The target is a DUF1798 family protein from the Bacillaceae, possibly just one domain of it, and the binder is a 91-residue minibinder.

Target sequence: MDNHKQLRFLSLTKELRKLTKKMYDFVDIEMTKERYEERFFTEFKPFADEVHYKASEWKELAMEWVDYESPKYIYTMQITNLFDNITGMAITVCQPRARKKNVIETIKSIEYILQTIESQMHVSIEGAGTTCDRS

Starting binder: SIDEKEFEVLVEELISGGYNAENIAIYLFAFARIQAKKGGMSFKEAKKEIKEKIEEKKKNAKNESTKELLSEVLVLLDELDDDDDDDDDDQ

Folding the sequences together gives this model.
Amino acid sequence: MDNHKQLRFLSLTKELRKLTKKMYDFVDIEMTKERYEERFFTEFKPFADEVHYKASEWKELAMEWVDYESPKYIYTMQITNLFDNITGMAITVCQPRARKKNVIETIKSIEYILQTIESQMHVSIEGAGTTCDRS
Amino acid sequence: SIDEKEFEVLVEELISGGYNAENIAIYLFAFARIQAKKGGMSFKEAKKEIKEKIEEKKKNAKNESTKELLSEVLVLLDELDDDDDDDDDDQ
Repeated sequence: MDNHKQLRFLSLTKELRKLTKKMYDFVDIEMTKERYEERFFTEFKPFADEVHYKASEWKELAMEWVDYESPKYIYTMQITNLFDNITGMAITVCQPRARKKNVIETIKSIEYILQTIESQMHVSIEGAGTTCDRS
Repeated sequence: SIDEKEFEVLVEELISGGYNAENIAIYLFAFARIQAKKGGMSFKEAKKEIKEKIEEKKKNAKNESTKELLSEVLVLLDELDDDDDDDDDDQ
């Protein structure tokens, strides 16, 4: 995976973490059926679409990263599951009747996985040039 | 009745955007709820109309991957038998 792709993958991972944090704002907002219906195409769909397109590009780079660097404990199935979870939650979190406790637990899970991936990327980028695991 | 132009725009956007069947089904579930309000129909009726239009789109699709995608969407729409359906009736 070349350096430009690694930097883009890191940037998208950070962007997805920011978008995931924004999901808490939707959970805490008073959401009635009327408000959801009035704002779906102007606010909620655009947010979910931004997550989708960024997560789609992120997924392609993440799959390449897994193949190229073989990170421990991270498989292509986990990348696919994270993609499905983050894009589905972006749609679900805006709905009225979202169960706050289950939604919050799912958002925290997504955050933890993205943070774990980012921490391995930082080590891989810096460690590939300076940290030799052979010693 | 549901707005056919809005339906076609949404579905083409989702297919061309590379959305998976699960996310398309969630979007169509939400779309059905919105269309029910706009069209003065129940959610069940709007969902049924959406499914019928998806079946028609599948039948007319020439691309086998699109047919398979829409088949999965239909299955997932049936599995989205959530509390919103019951809650609307049980108020």

The site is mostly helical. One stretch of the target presents the aromatics Y36, F40, F41, H52 and Y53 among the charged E37, K45 and D49. Another supplies D84, T87, G88, I91 and T92, followed by a loop carrying Q95, P96 and R97. All structures and binding outcomes here are computer predictions, with nothing measured. Each trial mutates the best design so far, called the baseline, and is compared with it.

The first trial is N20S/I50V. The binder's loop residue N20 hydrogen-bonds to the target's D84, while I50, in the binder's third helix, has no steady target contact. Predicted affinity stays about level. Neither new residue holds a contact, and the binder's N23 loses its hydrogen bond to the target's T87, while its I34 gains packing against the target's F41. The lost bonds may be minor, or the packing may offset them.

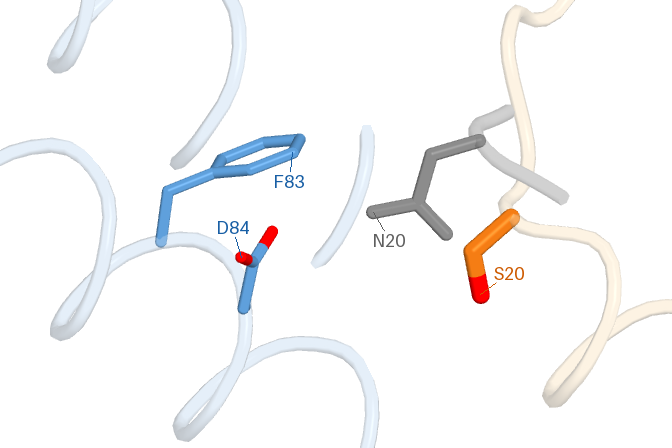
N20S near the target's F83 and D84, with the old side chain gray, the new one orange and target residues blue. Only one of the repeated predictions is pictured each time, with dashes for its possible hydrogen bonds; the discussion ignores those that don't recur across predictions.

Next comes Y19K/D87E, both in binder loops. Y19 hydrogen-bonds to the target's D49 and rests against its H52, and D87 forms a salt bridge with the target's R97. In the computational screen, the pair is predicted to weaken binding severely. No reliable bound arrangement emerges, and this trial alone cannot say which mutation is responsible.

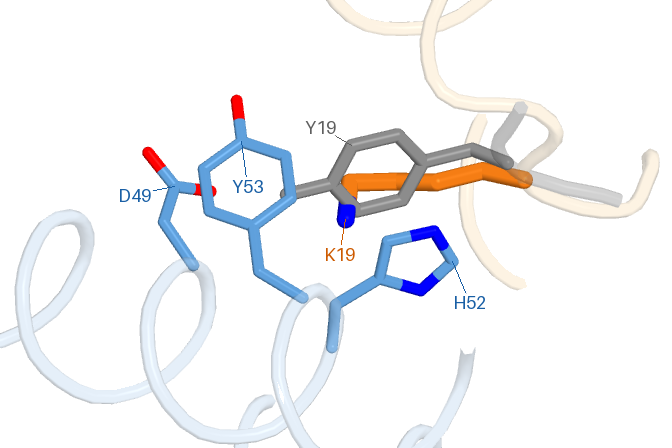
Y19K with the target's D49, H52 and Y53.

Y19K is then tried alone, replacing the same ring that touches the target's D49 and H52. This variant is predicted to be a far worse binder than the baseline, again with no dependable placement, so the lysine suffices to explain the previous result. It could in principle pair with an aspartate, but a flexible chain is probably a poor substitute for a flat ring that packs while positioning a hydroxyl.

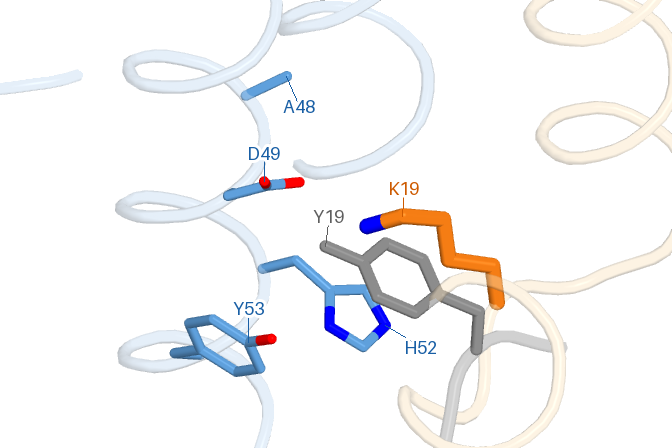
Y19K beside the target's A48, D49, H52 and Y53.

R33N changes a residue in the binder's second helix that lies near a like charge, the target's K33. Were the binder to take it on, the predicted result would be essentially unchanged binding. The asparagine only grazes that lysine, and the binder's D84 loses its salt bridge to the target's R97. Any relief of repulsion appears small or cancelled out.

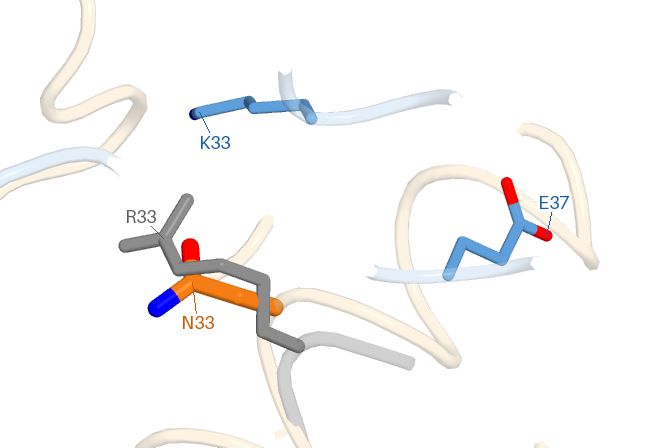
R33N with the target's K33 and E37.

Y19K/K37F combines the lysine at binder position 19, where tyrosine meets the target's D49 and H52, with a change to the second helix's K37, which lies against the target's E37. Predicted affinity drops sharply, and the complex cannot be modelled with confidence. Since Y19K does this by itself, the trial says little about phenylalanine at 37.

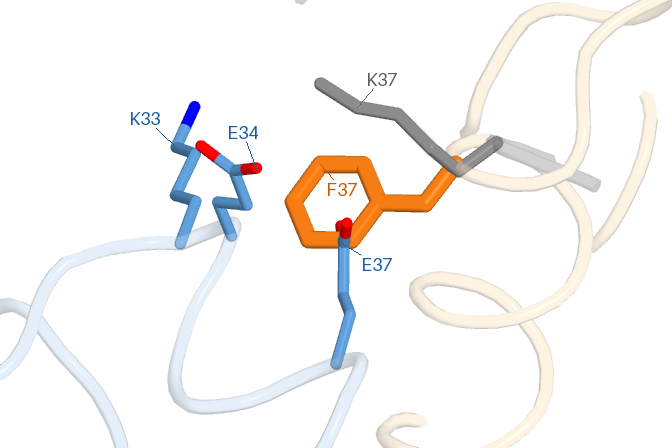
K37F, laid onto the earlier design's pose, with the target's K33, E34 and E37.

The following trial is Y27K/D84E. From the binder's second helix, Y27 packs against the target's F40, K45, A48 and I91 and hydrogen-bonds to its D49. The binder's D84 pairs with the target's R97. The screen predicts much weaker binding, with no trustworthy pose. Putting a charge where a ring meets largely nonpolar surface is the likelier cause, although the mutations are not separated.

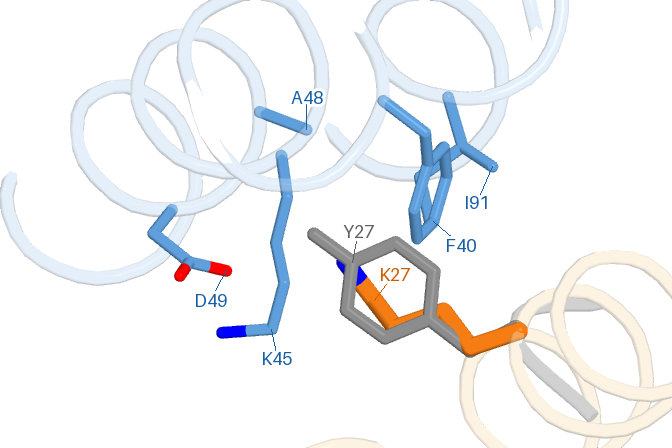
Y27K, laid onto the earlier design's pose, among the target's F40, K45, A48, D49 and I91.

Y27W puts a larger aromatic in place of that tyrosine, with its broad packing and its bond to the target's D49. The variant is a worse predicted binder than the baseline. Tryptophan keeps the same packing partners but loses the hydrogen bond, and the binder's A30 loses contact with the target's F40. This spot seems to suit both tyrosine's size and its hydroxyl.

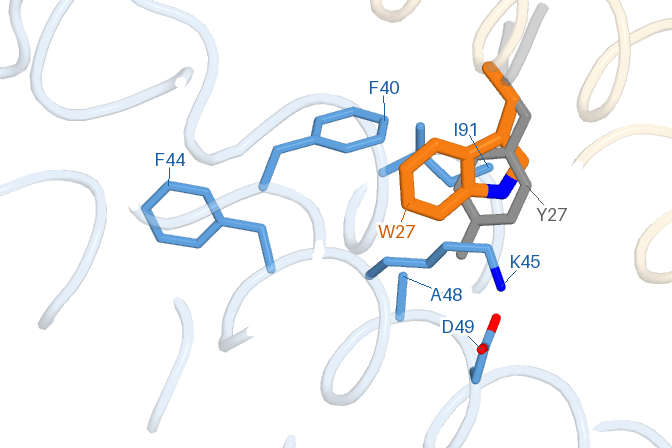
Y27W among the target's F40, F44, K45, A48, D49 and I91.

In N23Y/D84Q, the binder's N23, in its second helix, starts out hydrogen-bonded to the target's T87 and touching its I91, and the binder's D84 is paired with the target's R97. Adopting both would bring a large predicted loss of binding. No convincing complex forms. Tyrosine may be too bulky for the asparagine's place, but the glutamine also removes a charge, and either could contribute.

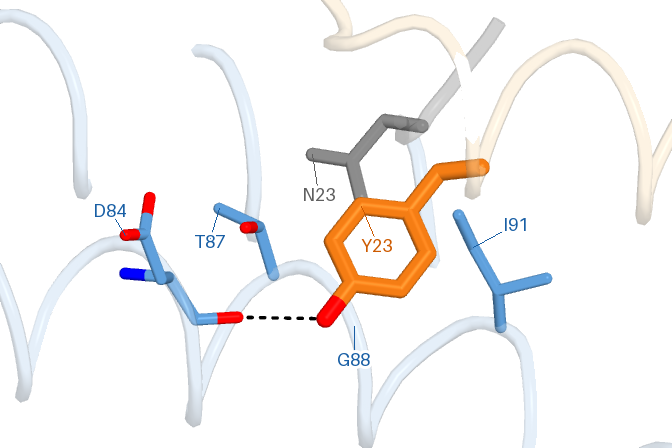
N23Y with the target's D84, T87, G88 and I91.

D83E lengthens a residue in the binder's acidic tail that only brushes the target's R97. Predicted affinity is about the same. The glutamate finds no lasting partner, and the binder's N20 loses its bond to the target's D84, again suggesting that this bond is dispensable.

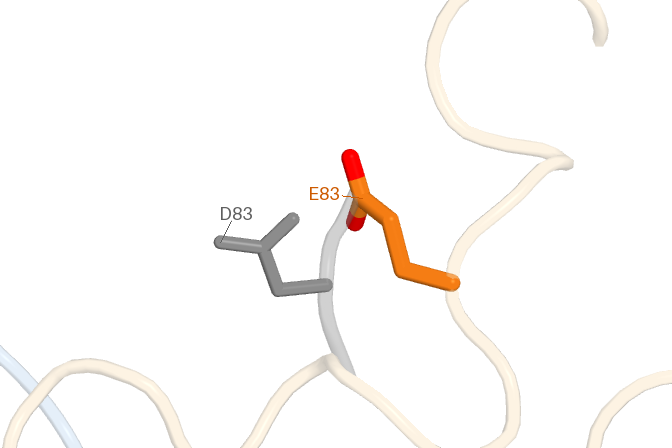
D83E, with the old binder laid onto the new pose and no target residue near enough to draw.

Y19F removes just the hydroxyl from the binder tyrosine that bonds to the target's D49 and leans on its H52. The screen predicts weaker binding. Phenylalanine packs against the target's H52 and Y53, and the binder's L10 gains contact with the target's K45, but the bond to D49 is gone, as are the hydrogen bonds from the binder's N20 and N23. Those last bonds also vanished in the first trial at no net cost, which points to the hydroxyl as the important loss.

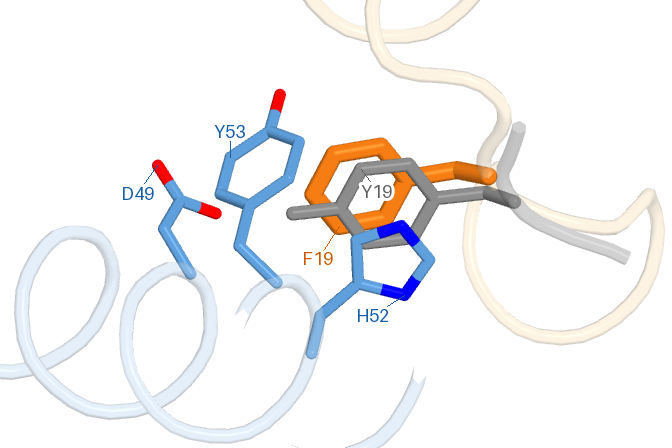
Y19F with the target's D49, H52 and Y53.

Y27D/I34N places small polar residues in the binder's second helix, where Y27 spans the target's surface from F40 to D49 and I91, and I34 rests on the target's E37 and F40. This is predicted to be a far poorer binder, with no reliable pose. Both mutations strip nonpolar cover from the target's F40, and the aspartate would sit near the like-charged D49, so either may be at fault.

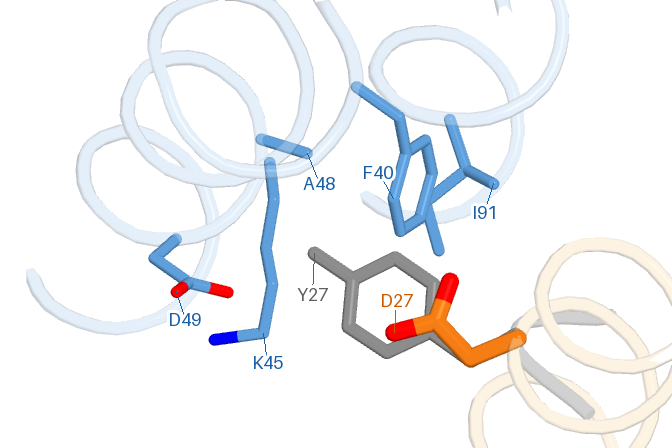
Y27D, laid onto the earlier design's pose, among the target's F40, K45, A48, D49 and I91.

I26Y changes a residue of the binder's second helix that packs against the target's I91. With this mutation, the binder would be expected to bind better. Tyrosine keeps that contact and extends to the target's T92, so the gain plausibly comes from covering more of this helix. I26Y is carried forward as the new baseline.

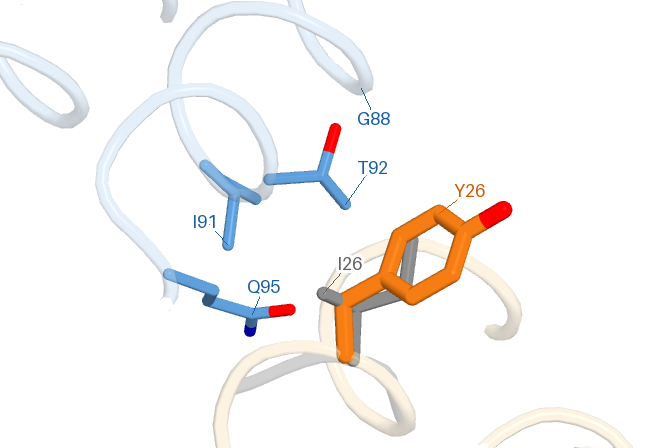
I26Y with the target's G88, I91, T92 and Q95.

Y19V/I34V shrinks two binder residues: Y19, against the target's D49 and H52, and I34, against its E37 and F40. Predicted affinity falls steeply, leaving no credible pose. Valine at 19 offers neither ring nor hydroxyl, which makes it the main suspect given the earlier results there.

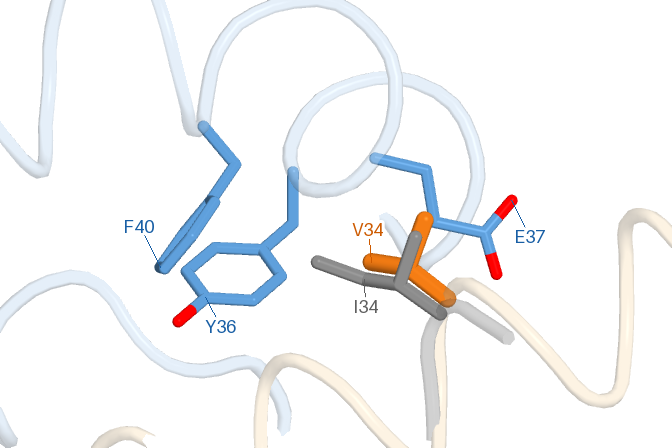
I34V, laid onto the earlier design's pose, with the target's Y36, E37 and F40.

D87E is now tried alone, on a baseline in which the binder's D87 no longer has a steady target contact. The screen predicts little change in binding. Glutamate makes no steady contact either, as might be expected of a loosely held tail.

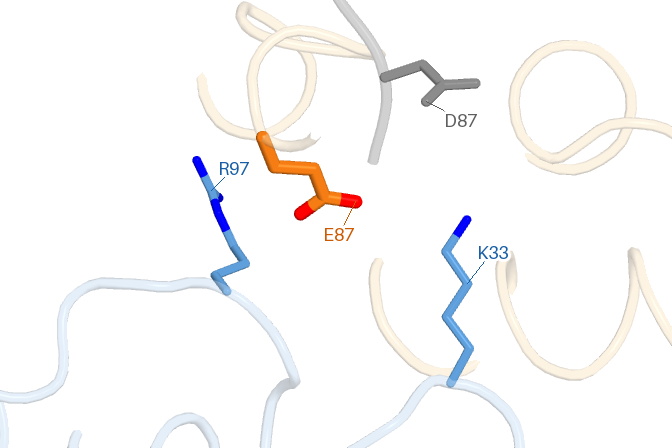
D87E, with the old binder laid onto the new pose, and the target's K33 and R97.

F31M/D86H alters the binder's F31, which packs from the second helix against the target's F41, and its tail residue D86, which forms a salt bridge with the target's K33. The variant is predicted to bind far less well than the baseline, and cannot be placed reliably. Other tail contacts have come and gone cheaply, so losing the contact between aromatic rings is the more plausible cause, though it is not isolated.

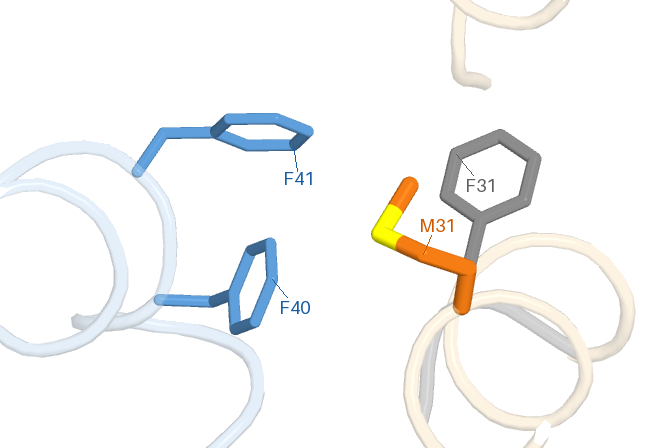
F31M with the target's F40 and F41.

I34V/K37M changes neighbouring turns of the binder's second helix. I34 packs against the target's E37 and F40, and K37 both touches that glutamate and now forms a salt bridge with it. Were the binder to take on both, the predicted result would be a large improvement. V34 keeps the isoleucine's partners, M37 still lies against the target's E37, and both reach the target's Y36. The binder's E6 and K38 gain packing on the target's F41 and E37 respectively, and its R33 no longer sits close to the target's K33. A closer nonpolar fit around Y36 seems to outweigh the lost salt bridge, though neither mutation can claim the credit alone. Both join the baseline.

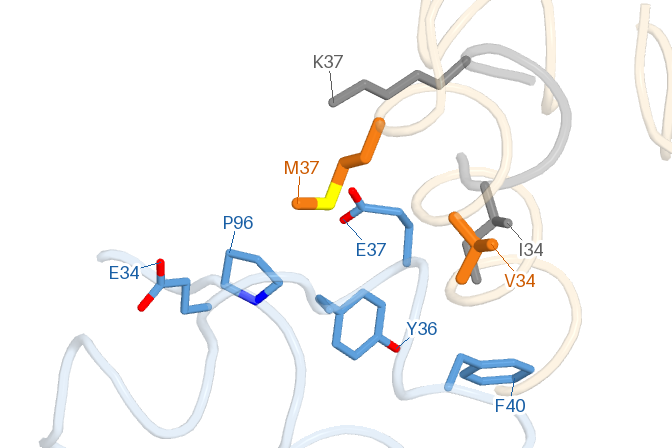
I34V/K37M with the target's E34, Y36, E37, F40 and P96.

F29L replaces a ring in the binder's second helix that makes only glancing contact with the target's Q95. Predicted affinity holds about steady. Leucine has no persistent target contact, suggesting that this position adds little to the interface.

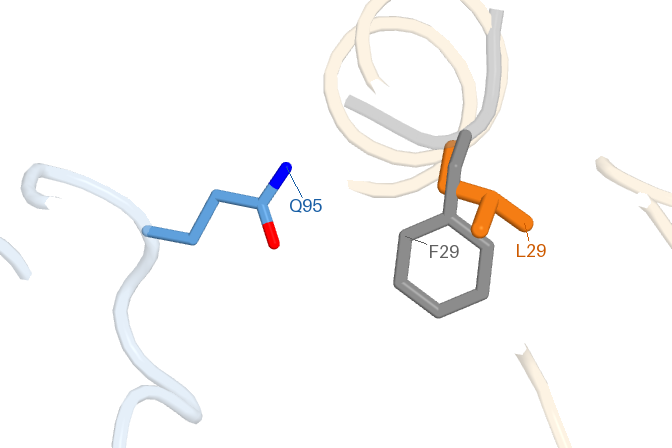
F29L with the target's Q95.

In Y26L/E55K, the binder's Y26 starts out packed against the target's G88, I91 and T92, while E55, in the binder's third helix, has no steady contact. The screen predicts roughly unchanged binding. Leucine covers the same residues, lysine stays uninvolved, and the binder's Y27 picks up packing on the target's A48. Position 26 therefore seems to need coverage of this patch more than aromaticity. The baseline is kept.

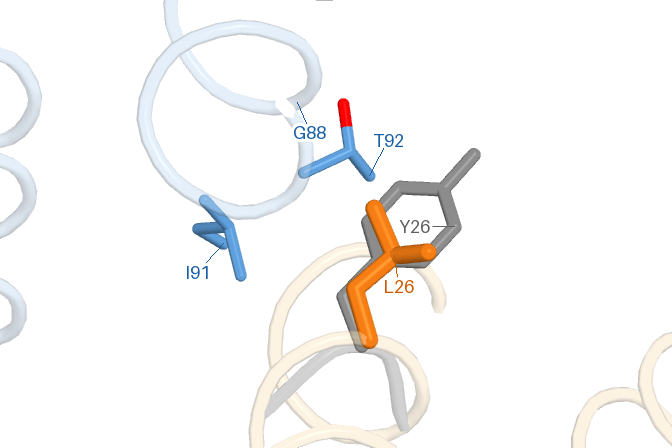
Y26L with the target's G88, I91 and T92.

The best design overall carries I26Y/I34V/K37M. It is predicted to bind far better than the starting binder, with a confidently modelled interface.

Final binder: SIDEKEFEVLVEELISGGYNAENIAYYLFAFARVQAMKGGMSFKEAKKEIKEKIEEKKKNAKNESTKELLSEVLVLLDELDDDDDDDDDDQ

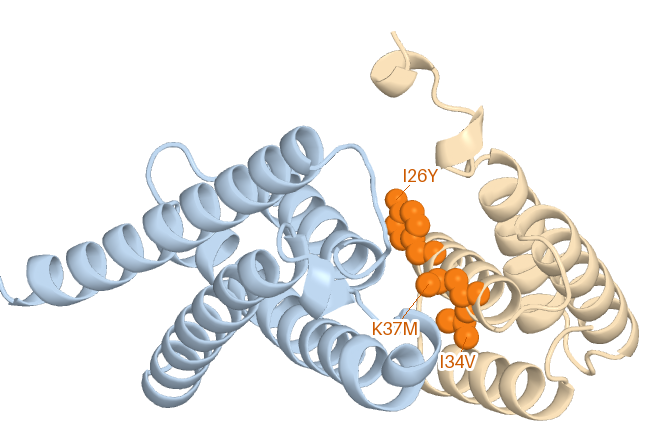
The whole final complex, with the target pale blue, the binder pale orange and side chains that differ from the start as orange spheres.

For this target, the predictions favor tyrosines at binder positions 19 and 27, each packing its ring while hydrogen-bonding to the target's D49. Position 26 does best with a side chain that reaches across the target's I91 and T92, as tyrosine and leucine do. Valine at 34 with methionine at 37 suits the surface around the target's Y36, E37 and F40. The binder's F31 on the target's F41 and N23 beside its T87 are worth keeping, though the evidence comes from paired mutations. The binder's E13 salt bridge to the target's K45 and its G17 backbone bond to the target's H52 persist but are untested.

The predictions argue against removing either hydroxyl that meets the target's D49, enlarging the ring at binder position 27, or replacing either of those tyrosines with a charged or small residue. Conservative changes to the binder's acidic tail, and mutations at peripheral positions such as 20 and 29, offer little predicted gain.